A single methionine, projecting from a helix of translation initiation factor IF-3 from Planctomycetota, was the landmark of this binding site, with side chains from both helices of a 73-residue minibinder gathered around it. Every structure and outcome described here was computed, and none was tested by experiment.

The target sequence, possibly one domain of the protein: MRLNEQIRISPVRVIDQENNQLGILPTSEALNMARTAGLDLVEVSPTETPPVCRIMDYGKFKYTQKKKQKQSHAAKVDLKEVRLRPKTDDHDRMIKVSHALEFLEKGHKVQFTMLFKGRERFNMEFALGKFKEIIAALGEKGKVIRPPTAEGRRMTMVVVPARSAGASAQG

The starting binder: GELEFSEEDEKMAKMIMKQYMRMYNKLMRQLKEAMKKGDIKEARKVAMEITMLYEIFKMSMYMFLEEVAEKQQ

This is the structural model for those sequences.
Amino acid sequence: MRLNEQIRISPVRVIDQENNQLGILPTSEALNMARTAGLDLVEVSPTETPPVCRIMDYGKFKYTQKKKQKQSHAAKVDLKEVRLRPKTDDHDRMIKVSHALEFLEKGHKVQFTMLFKGRERFNMEFALGKFKEIIAALGEKGKVIRPPTAEGRRMTMVVVPARSAGASAQG
Amino acid sequence: GELEFSEEDEKMAKMIMKQYMRMYNKLMRQLKEAMKKGDIKEARKVAMEITMLYEIFKMSMYMFLEEVAEKQQ
């Protein structure tokens, strides 16, 4: 969600902190109203024309939404981890990808974690190739929602079942 | 403290940068070609590869700097 100065479109439809619809206002005026109230201007419906913004305490809103997401997630979807090394041979890598595919079929998210050691960490073509091989092996069954990201000496990638890609954005 | 770089350390850093730029340029050429053909699937694939390459570059530089720091302890 975009906040305050991140909202670059003008005008916007504004709903104040008491749920009064203020109508369509220049974004600068809406920002000033939020600032005067000591609150935030939050773009809650960016796809509307004009976009809909609310004046509210975003920190409080985000905290409440985070609690709702935690309750929702405890019931269904797990994040399964599949660990690899660049030196993992083709056979063992395909076994681990097969496990990932089973997790995806059951509706779980899968995190691939690759730990880099030795000189392979300086061979970028080799490293890129390993992730490309994993992605190719997942085929149409998995969708990458978080591309490989460096976290110190390891890289992580998160995939979801291809049919649940929209649902994964919520959780 | 401050890190001190030897001539060998500087050569290694330059090699990492050169590898990154070579691969980046290759991927950018592939992206431009896919866009010319209107091949949206290939363009998205190559765009992801460019993102992965940048993350790998960050990891390589991080680990290189760790090695330099460890040699000075």
């Amino acid at each position: 969600m975009r906040l305050n100065e991140q909202i670059r479109i003008s005008p916007v439809r504004v709903i104040d902190q008491e749920n009064n619809q203020l109508g369509i206002l220049p974004t600068s005026e809406a920002l000033n109203m939020a600032r005067t109230a000591g609150l935030d201007l939050v773009e809650v419906s960016p796809t509307e024309t004009p976009p809909v913004c609310r004046i509210m305490d975003y920190g409080k809103f985000k905290y409440t939404q985070k609690k709702k997401q935690k309750q929702s997630h405890a019931a269904k979807v797990d994040l399964k981890e599949v660990r690899l090394r660049p030196k993992t041979d083709d056979h063992d890598r395909m076994i681990k990808v097969s496990h990932a595919l089973e997790f995806l079929e059951k509706g779980h998210k899968v995190q691939f974690t690759m730990l880099f050691k030795g000189r392979e960490r300086f061979n970028m073509e080799f490293a890129l190739g390993k992730f490309k091989e994993i992605i190719a092996a997942l085929g149409e069954k998995g969708k990458v929602i978080r591309p490989p990201t460096a976290e110190g000496r390891r890289m992580t990638m998160v995939v979801v079942p291809a049919r649940s890609a929209g649902a994964s954005a919520q959780g | 403290g401050e890190l001190e770089f030897s001539e060998e350390d500087e050569k290694m850093a330059k090699m990492i940068m050169k590898q990154y730029m070579r691969m980046y340029n290759k991927l950018m050429r592939q992206l431009k070609e896919a866009m010319k053909k209107g091949d949206i699937k290939e363009a998205r694939k190559v765009a992801m590869e460019i993102t992965m390459l940048y993350e790998i570059f960050k990891m390589s530089m991080y680990m290189f700097l760790e090695e330099v720091a460890e040699k000075q302890q």

That methionine was the target's Met124. Binder helix 1 met it through Ile16, Gln19, Tyr20 and Met23. Binder helix 2 ran across a longer stretch of the target, from Lys132 and Ile135, over Leu128, Phe116 and Met155, to a positively charged edge formed by Arg121 and Arg153. Each mutant was built on the best design so far and compared with it.

Grafting M63N onto the starting design improved its predicted grip on the target. The binder's Met63, on helix 2, had lain against the target's Arg121 and Arg153. Asn63 hydrogen-bonded to Arg121 and the backbone of Gly152, and touched Phe122. A short amide probably suited this polar edge better than a greasy chain. Elsewhere, the binder's Arg22 gained a salt bridge to the target's Glu125. M63N was carried forward.

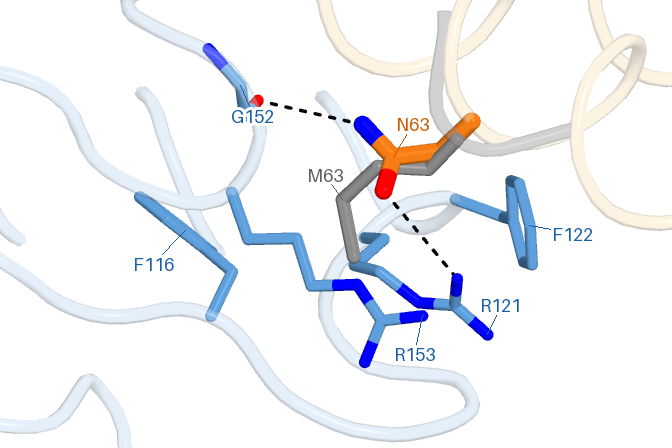
M63N beside target Phe116, Arg121, Phe122, Gly152 and Arg153, with the old side chain gray, the new one orange and the target's residues blue. In every panel, a dashed line is a polar contact in that particular model; a bond that most other predictions lack is treated as absent in the text.

Mutant M15A+E67M was predicted to preserve affinity. Position 15, on binder helix 1, had no lasting contact as either methionine or alanine. On helix 2, Met67 kept the contact that Glu67 had made with the target's Phe122 but gave up the salt bridge to Arg121. That ion pair seemed to be worth little, as is common where water competes for charges. Neither substitution was kept.

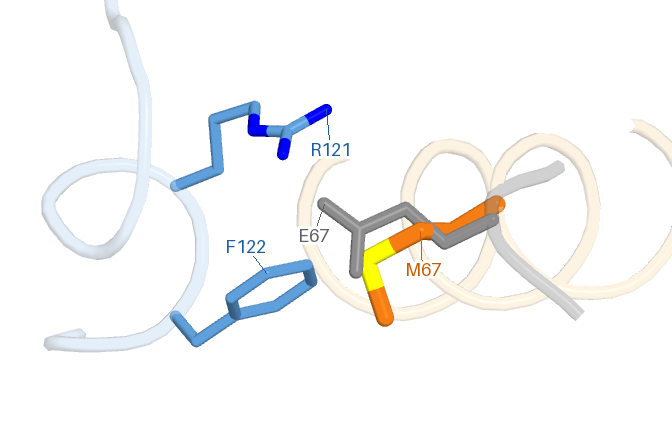
E67M near target Arg121 and Phe122.

With N63P+E67Q, the modelled interaction was undermined. The binder's Pro63 still touched the target's Arg121 but lost the asparagine's hydrogen bonds, while Gln67 made no steady contact. Proline also lacks the backbone NH that a helix needs. It was the likelier culprit, although the two substitutions were not separated.

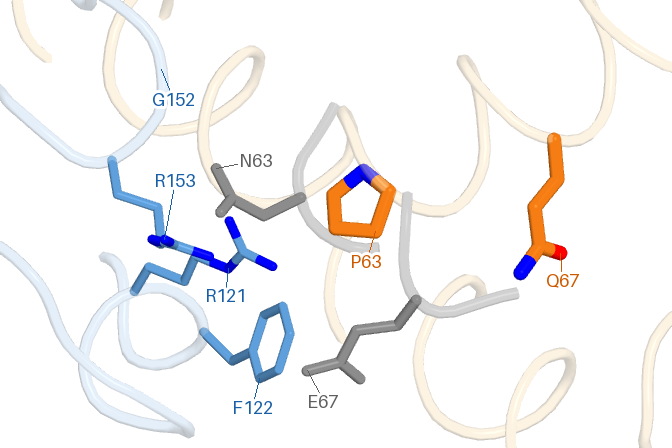
N63P+E67Q with target Arg121, Phe122, Gly152 and Arg153.

The F57Y mutant was compared with the best design so far, and its predicted binding was equivalent. Phenylalanine and tyrosine at this helix 2 position both rested against the target's Met124. The ring apparently did the work, and the added hydroxyl found no partner on the target. Phe57 stayed.

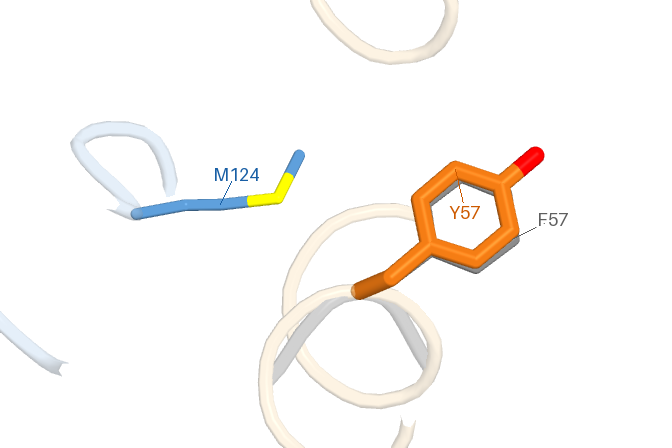
F57Y next to target Met124.

Introducing M52R greatly loosened the predicted grip. The binder's Met52, on helix 2, had nestled among the target's Leu128, Ile135 and Pro148, whereas Arg52 reached only Pro147. Helix 1 also lost contacts with Met124 and Leu128. A charged group is costly to bury among hydrocarbon side chains, which probably explains why the arginine left this patch and the wider fit suffered.

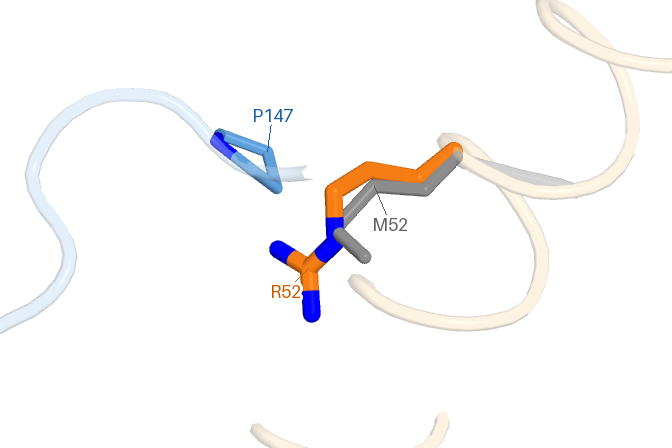
M52R near target Pro147, with the old binder laid onto the new pose.

Mutant M48K came out as affinity-preserving in the model. The binder's Met48, one helical turn from Met52, had touched the target's Val144, and Lys48 held no steady contact. Binder Glu55 also lost its contacts with Thr149 and Ala150. Position 48 appeared peripheral enough to accept a charge, but with nothing gained, Met48 remained.

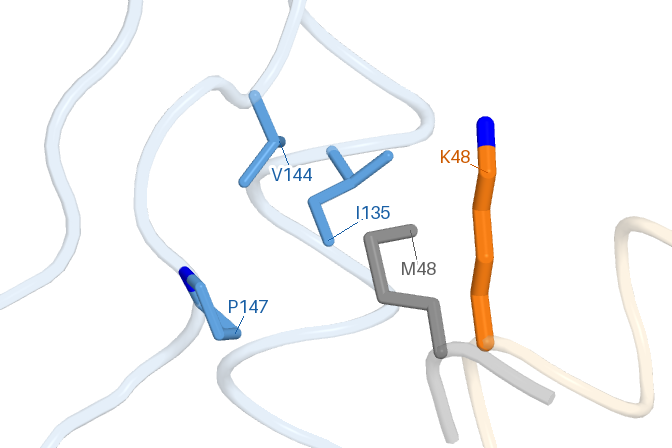
M48K with target Ile135, Val144 and Pro147.

Due to I56Y, the computed interaction was severely weakened. The binder's Ile56, in the middle of the helix 2 binding face, had fitted among the target's Met124, Ala127, Leu128 and Met155. Tyr56 kept these neighbours, added others and hydrogen-bonded to the backbone from Glu120 to Asn123. However, helix 1 lost its links from Ile16 to Met124 and from Gln19 and Arg22 to Glu125. The large ring probably forced a poorer seating: more contacts need not mean a better fit.

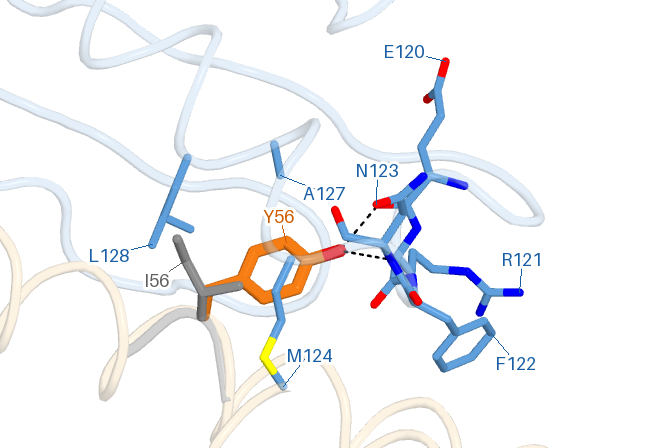
I56Y with target Glu120 through Met124, Ala127 and Leu128, the old binder laid onto the new pose.

When Q19M+N63W was set against the best design so far, its predicted binding was far worse. On helix 1, Gln19 had hydrogen-bonded to the target backbone at Phe122, Met124 and Glu125, while Met19 merely touched Met124. Trp63 spread over the target's Phe116 and Arg153 and kept the bond to Gly152, but lost the one to Arg121. Both positions had traded an amide for a largely nonpolar group, and either could have been responsible.

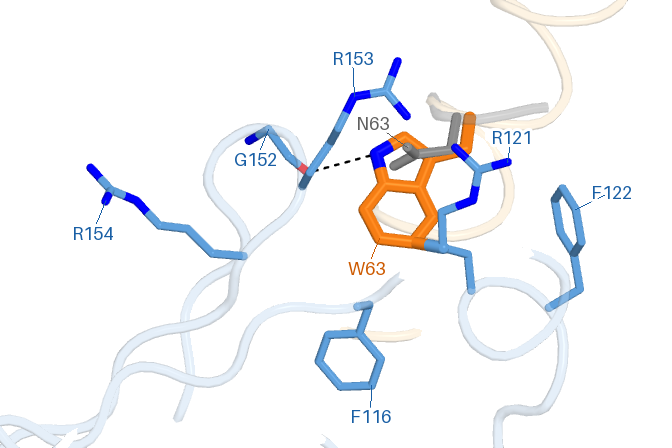
N63W among target Phe116, Arg121, Phe122, Gly152, Arg153 and Arg154.

Placing Q19Y on the best design so far sharply reduced its predicted hold. The binder's Tyr19 lay against the target's Met124 and Glu125 without the glutamine's backbone hydrogen bonds, and the nearby salt bridge from binder Arg22 to Glu125 disappeared. A bulky ring that supplied no replacement polar interaction seemed poorly suited to this spot.

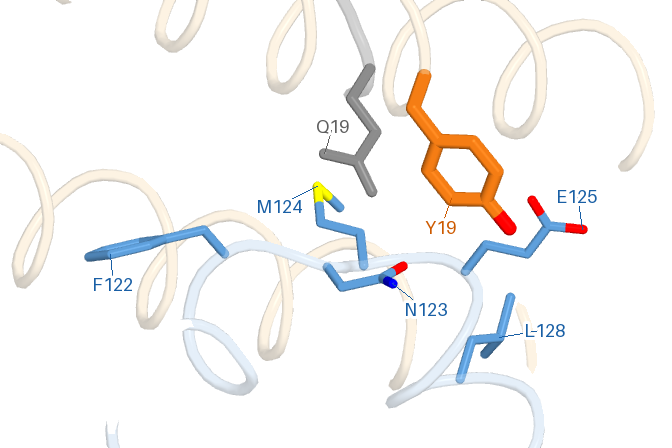
Q19Y beside target Phe122, Asn123, Met124, Glu125 and Leu128.

Mutant E55Y+N63M was predicted to lower affinity greatly. The binder's Glu55, on helix 2, had touched the target's Pro148 and Thr149 and hydrogen-bonded to the backbone of Ala150. Tyr55 retained only Thr149. Met63 returned to its original contacts, giving up the asparagine's hydrogen bonds. Undoing the earlier gain presumably explained part of the drop, but the tyrosine's share was not isolated.

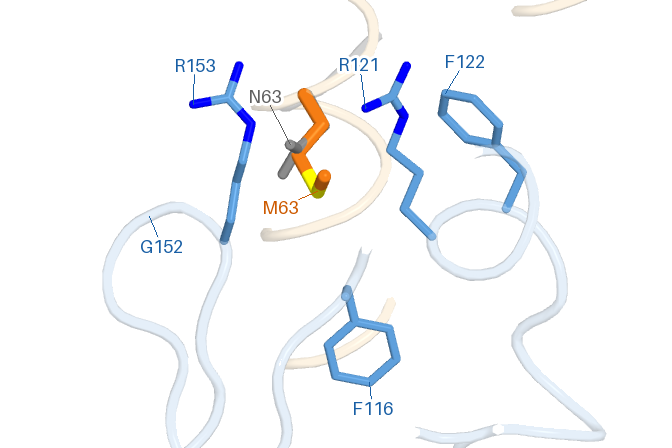
N63M with target Phe116, Arg121, Phe122, Gly152 and Arg153.

As a result of S60R, the modelled interaction was weakened. The binder's small Ser60, on helix 2, had hydrogen-bonded to the backbone of the target's Arg121 and touched Phe122. Arg60 made broader contact and bonded to the Phe122 backbone instead, but brought its positive charge close to Arg121. Binder Met12 and Gln19 also lost their links to Phe122. Repulsion and crowding were both plausible causes.

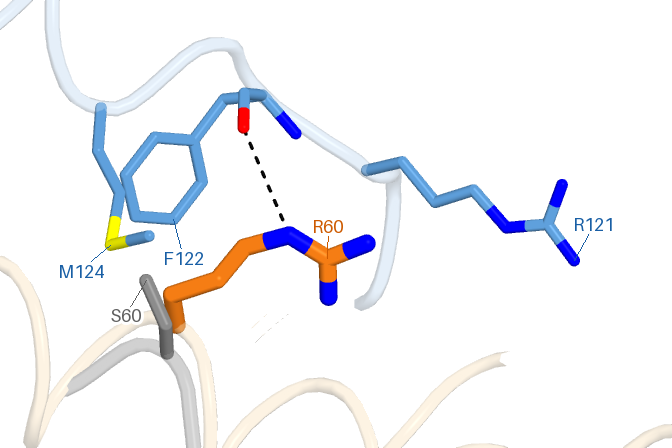
S60R near target Arg121, Phe122 and Met124.

The E67G mutant was judged equivalent in predicted binding to the best design so far. Removing the binder side chain erased both the salt bridge to the target's Arg121 and the contact with Phe122. This single substitution supported the inference that position 67, near the end of helix 2, contributed little. Glu67 was nevertheless retained.

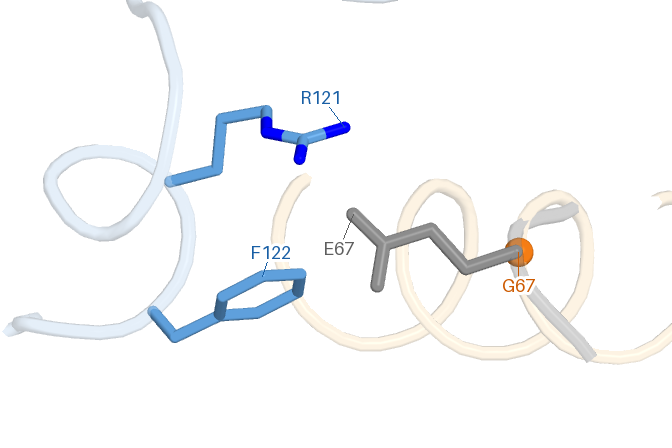
E67G with target Arg121 and Phe122.

Grafting M59Q+E67R onto the best design so far loosened its predicted grip considerably. The binder's Met59, on helix 2, had lain among the target's Phe116, Arg121, Arg153 and Met155. Gln59 kept only Met155 of these, touching Ala150 and hydrogen-bonding to the Gly152 backbone instead. Arg67 found no steady partner. Lost nonpolar packing at 59 was a likely cause, although a new positive charge near the target's arginines may also have hurt.

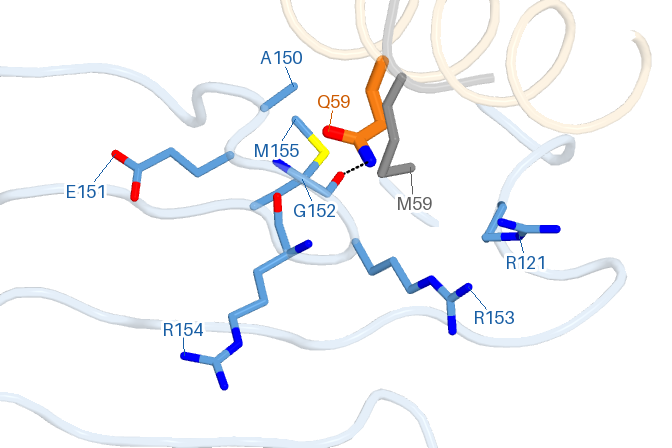
M59Q with target Arg121 and the stretch from Ala150 to Met155.

Mutant E55Q+N63F was classed as affinity-lowering in the prediction. The binder's Gln55 reproduced the glutamate's contacts, including the hydrogen bond to the target's Ala150. Phe63 lay against Arg121, Phe122, Gly152 and Arg153 but could offer no side-chain hydrogen bonds. The contacts therefore pointed toward position 63, without proving it responsible.

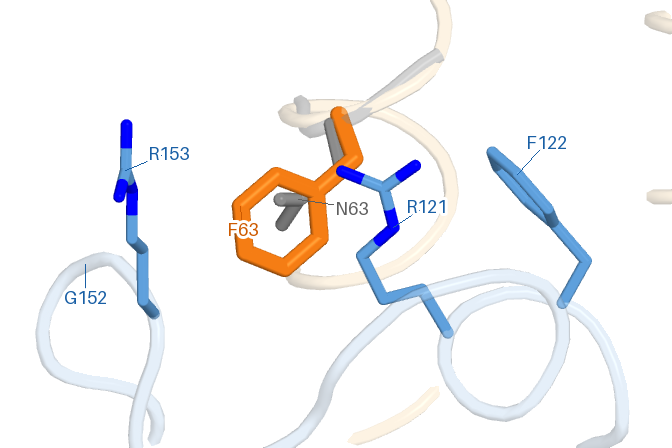
N63F beside target Arg121, Phe122, Gly152 and Arg153.

Through M12L+M59F, the modelled interaction was reinforced. Leu12, on binder helix 1, touched the target's Phe122 just as Met12 had. Phe59 kept the methionine's neighbours and added Ala150 and Arg154, while binder Met52 gained Phe131 and binder Glu70 paired with Arg153. A few contacts were lost, including Gln19's bond to Glu125. The ring plausibly filled the space between Phe116, Met155 and the arginine side chains more fully, but neither substitution was tried alone. Both were carried forward.

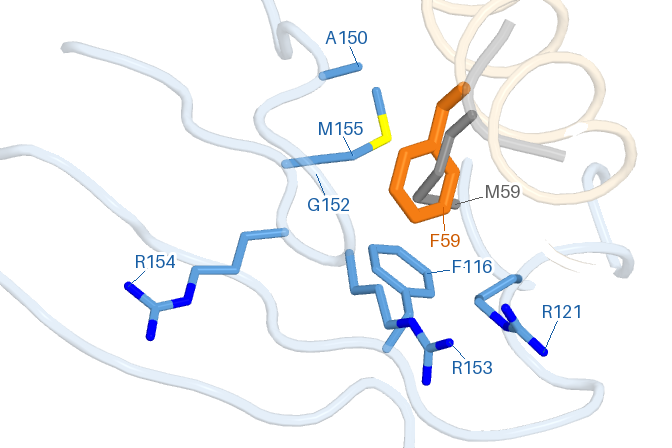
M59F among target Phe116, Arg121, Ala150, Gly152, Arg153, Arg154 and Met155.

Measured against this new best design in the model, Q19W+E67L had worse predicted binding. The binder's Trp19 touched the target's Met124, Glu125 and Leu128 but made no backbone hydrogen bonds, and neighbouring Arg22 and Met23 lost contacts. Leu67 exchanged the Arg121 salt bridge for contact with Phe122. Given the earlier tolerance at 67, the large ring at 19 was the likelier cause.

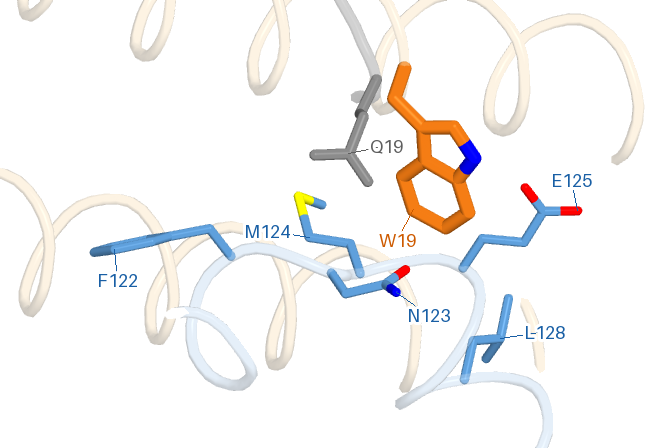
Q19W with target Phe122, Asn123, Met124, Glu125 and Leu128.

Adding Q19K to the best design so far left its predicted grip essentially unchanged. The binder's Lys19 lost the backbone hydrogen bonds but stayed against the target's Met124 and took over the Glu125 salt bridge from Arg22. Those hydrogen bonds thus appeared replaceable, provided a slender side chain offered another polar interaction. Gln19 was kept.

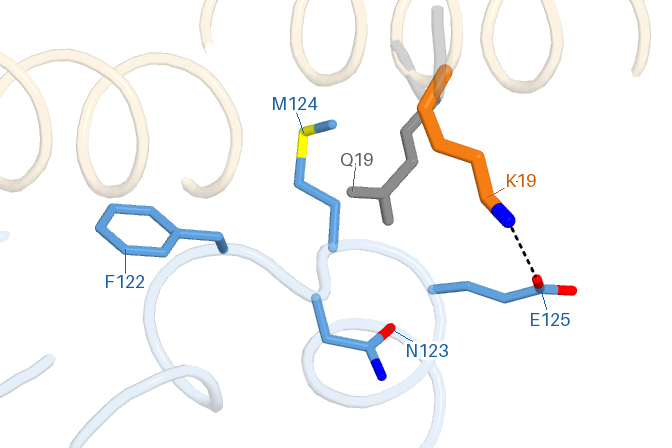
Q19K near target Phe122, Asn123, Met124 and Glu125.

The best design overall carried M12L+M59F+N63 from the two accepted mutants, that is, Leu12, Phe59 and Asn63 in place of three methionines. Its interface was modelled with confidence, and its predicted binding was far better than that of the start.

Its sequence: GELEFSEEDEKLAKMIMKQYMRMYNKLMRQLKEAMKKGDIKEARKVAMEITMLYEIFKFSMYNFLEEVAEKQQ

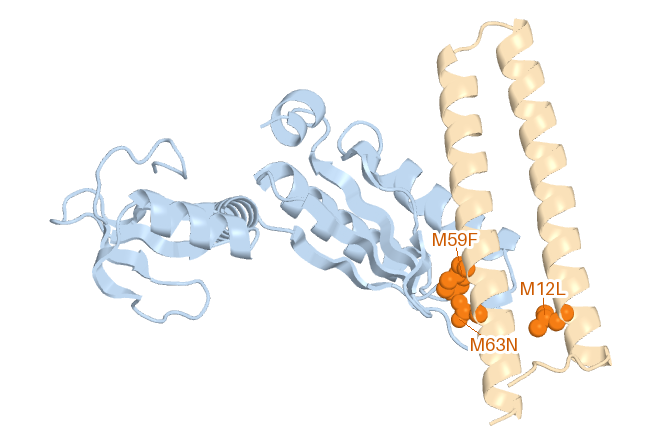
The whole final complex, with the target pale blue, the binder pale orange and the side chains that differ from the start as orange spheres.

Taken together, the predictions favored a well-fitted nonpolar centre on binder helix 2: methionine at 52 against the target's Leu128, Ile135 and Pro148, compact isoleucine at 56 beside Met124 and Ala127, and phenylalanine at 59, accepted together with Leu12, against Phe116 and Met155. Around that centre they favored polar side chains of modest bulk: serine at 60 for the Arg121 backbone, asparagine at 63 for Arg121 and Gly152, and glutamine or lysine at 19 near Met124 and Glu125.

Binder positions 15, 48, 57 and 67 tolerated a range of substitutions, though at 57 only another ring was tried. The changes to avoid, by these predictions, were arginine in the nonpolar patch at 52 or beside the target's Arg121 at 60, a bulky ring at 56 or 19, and probably any exchange of Asn63 for a nonpolar residue.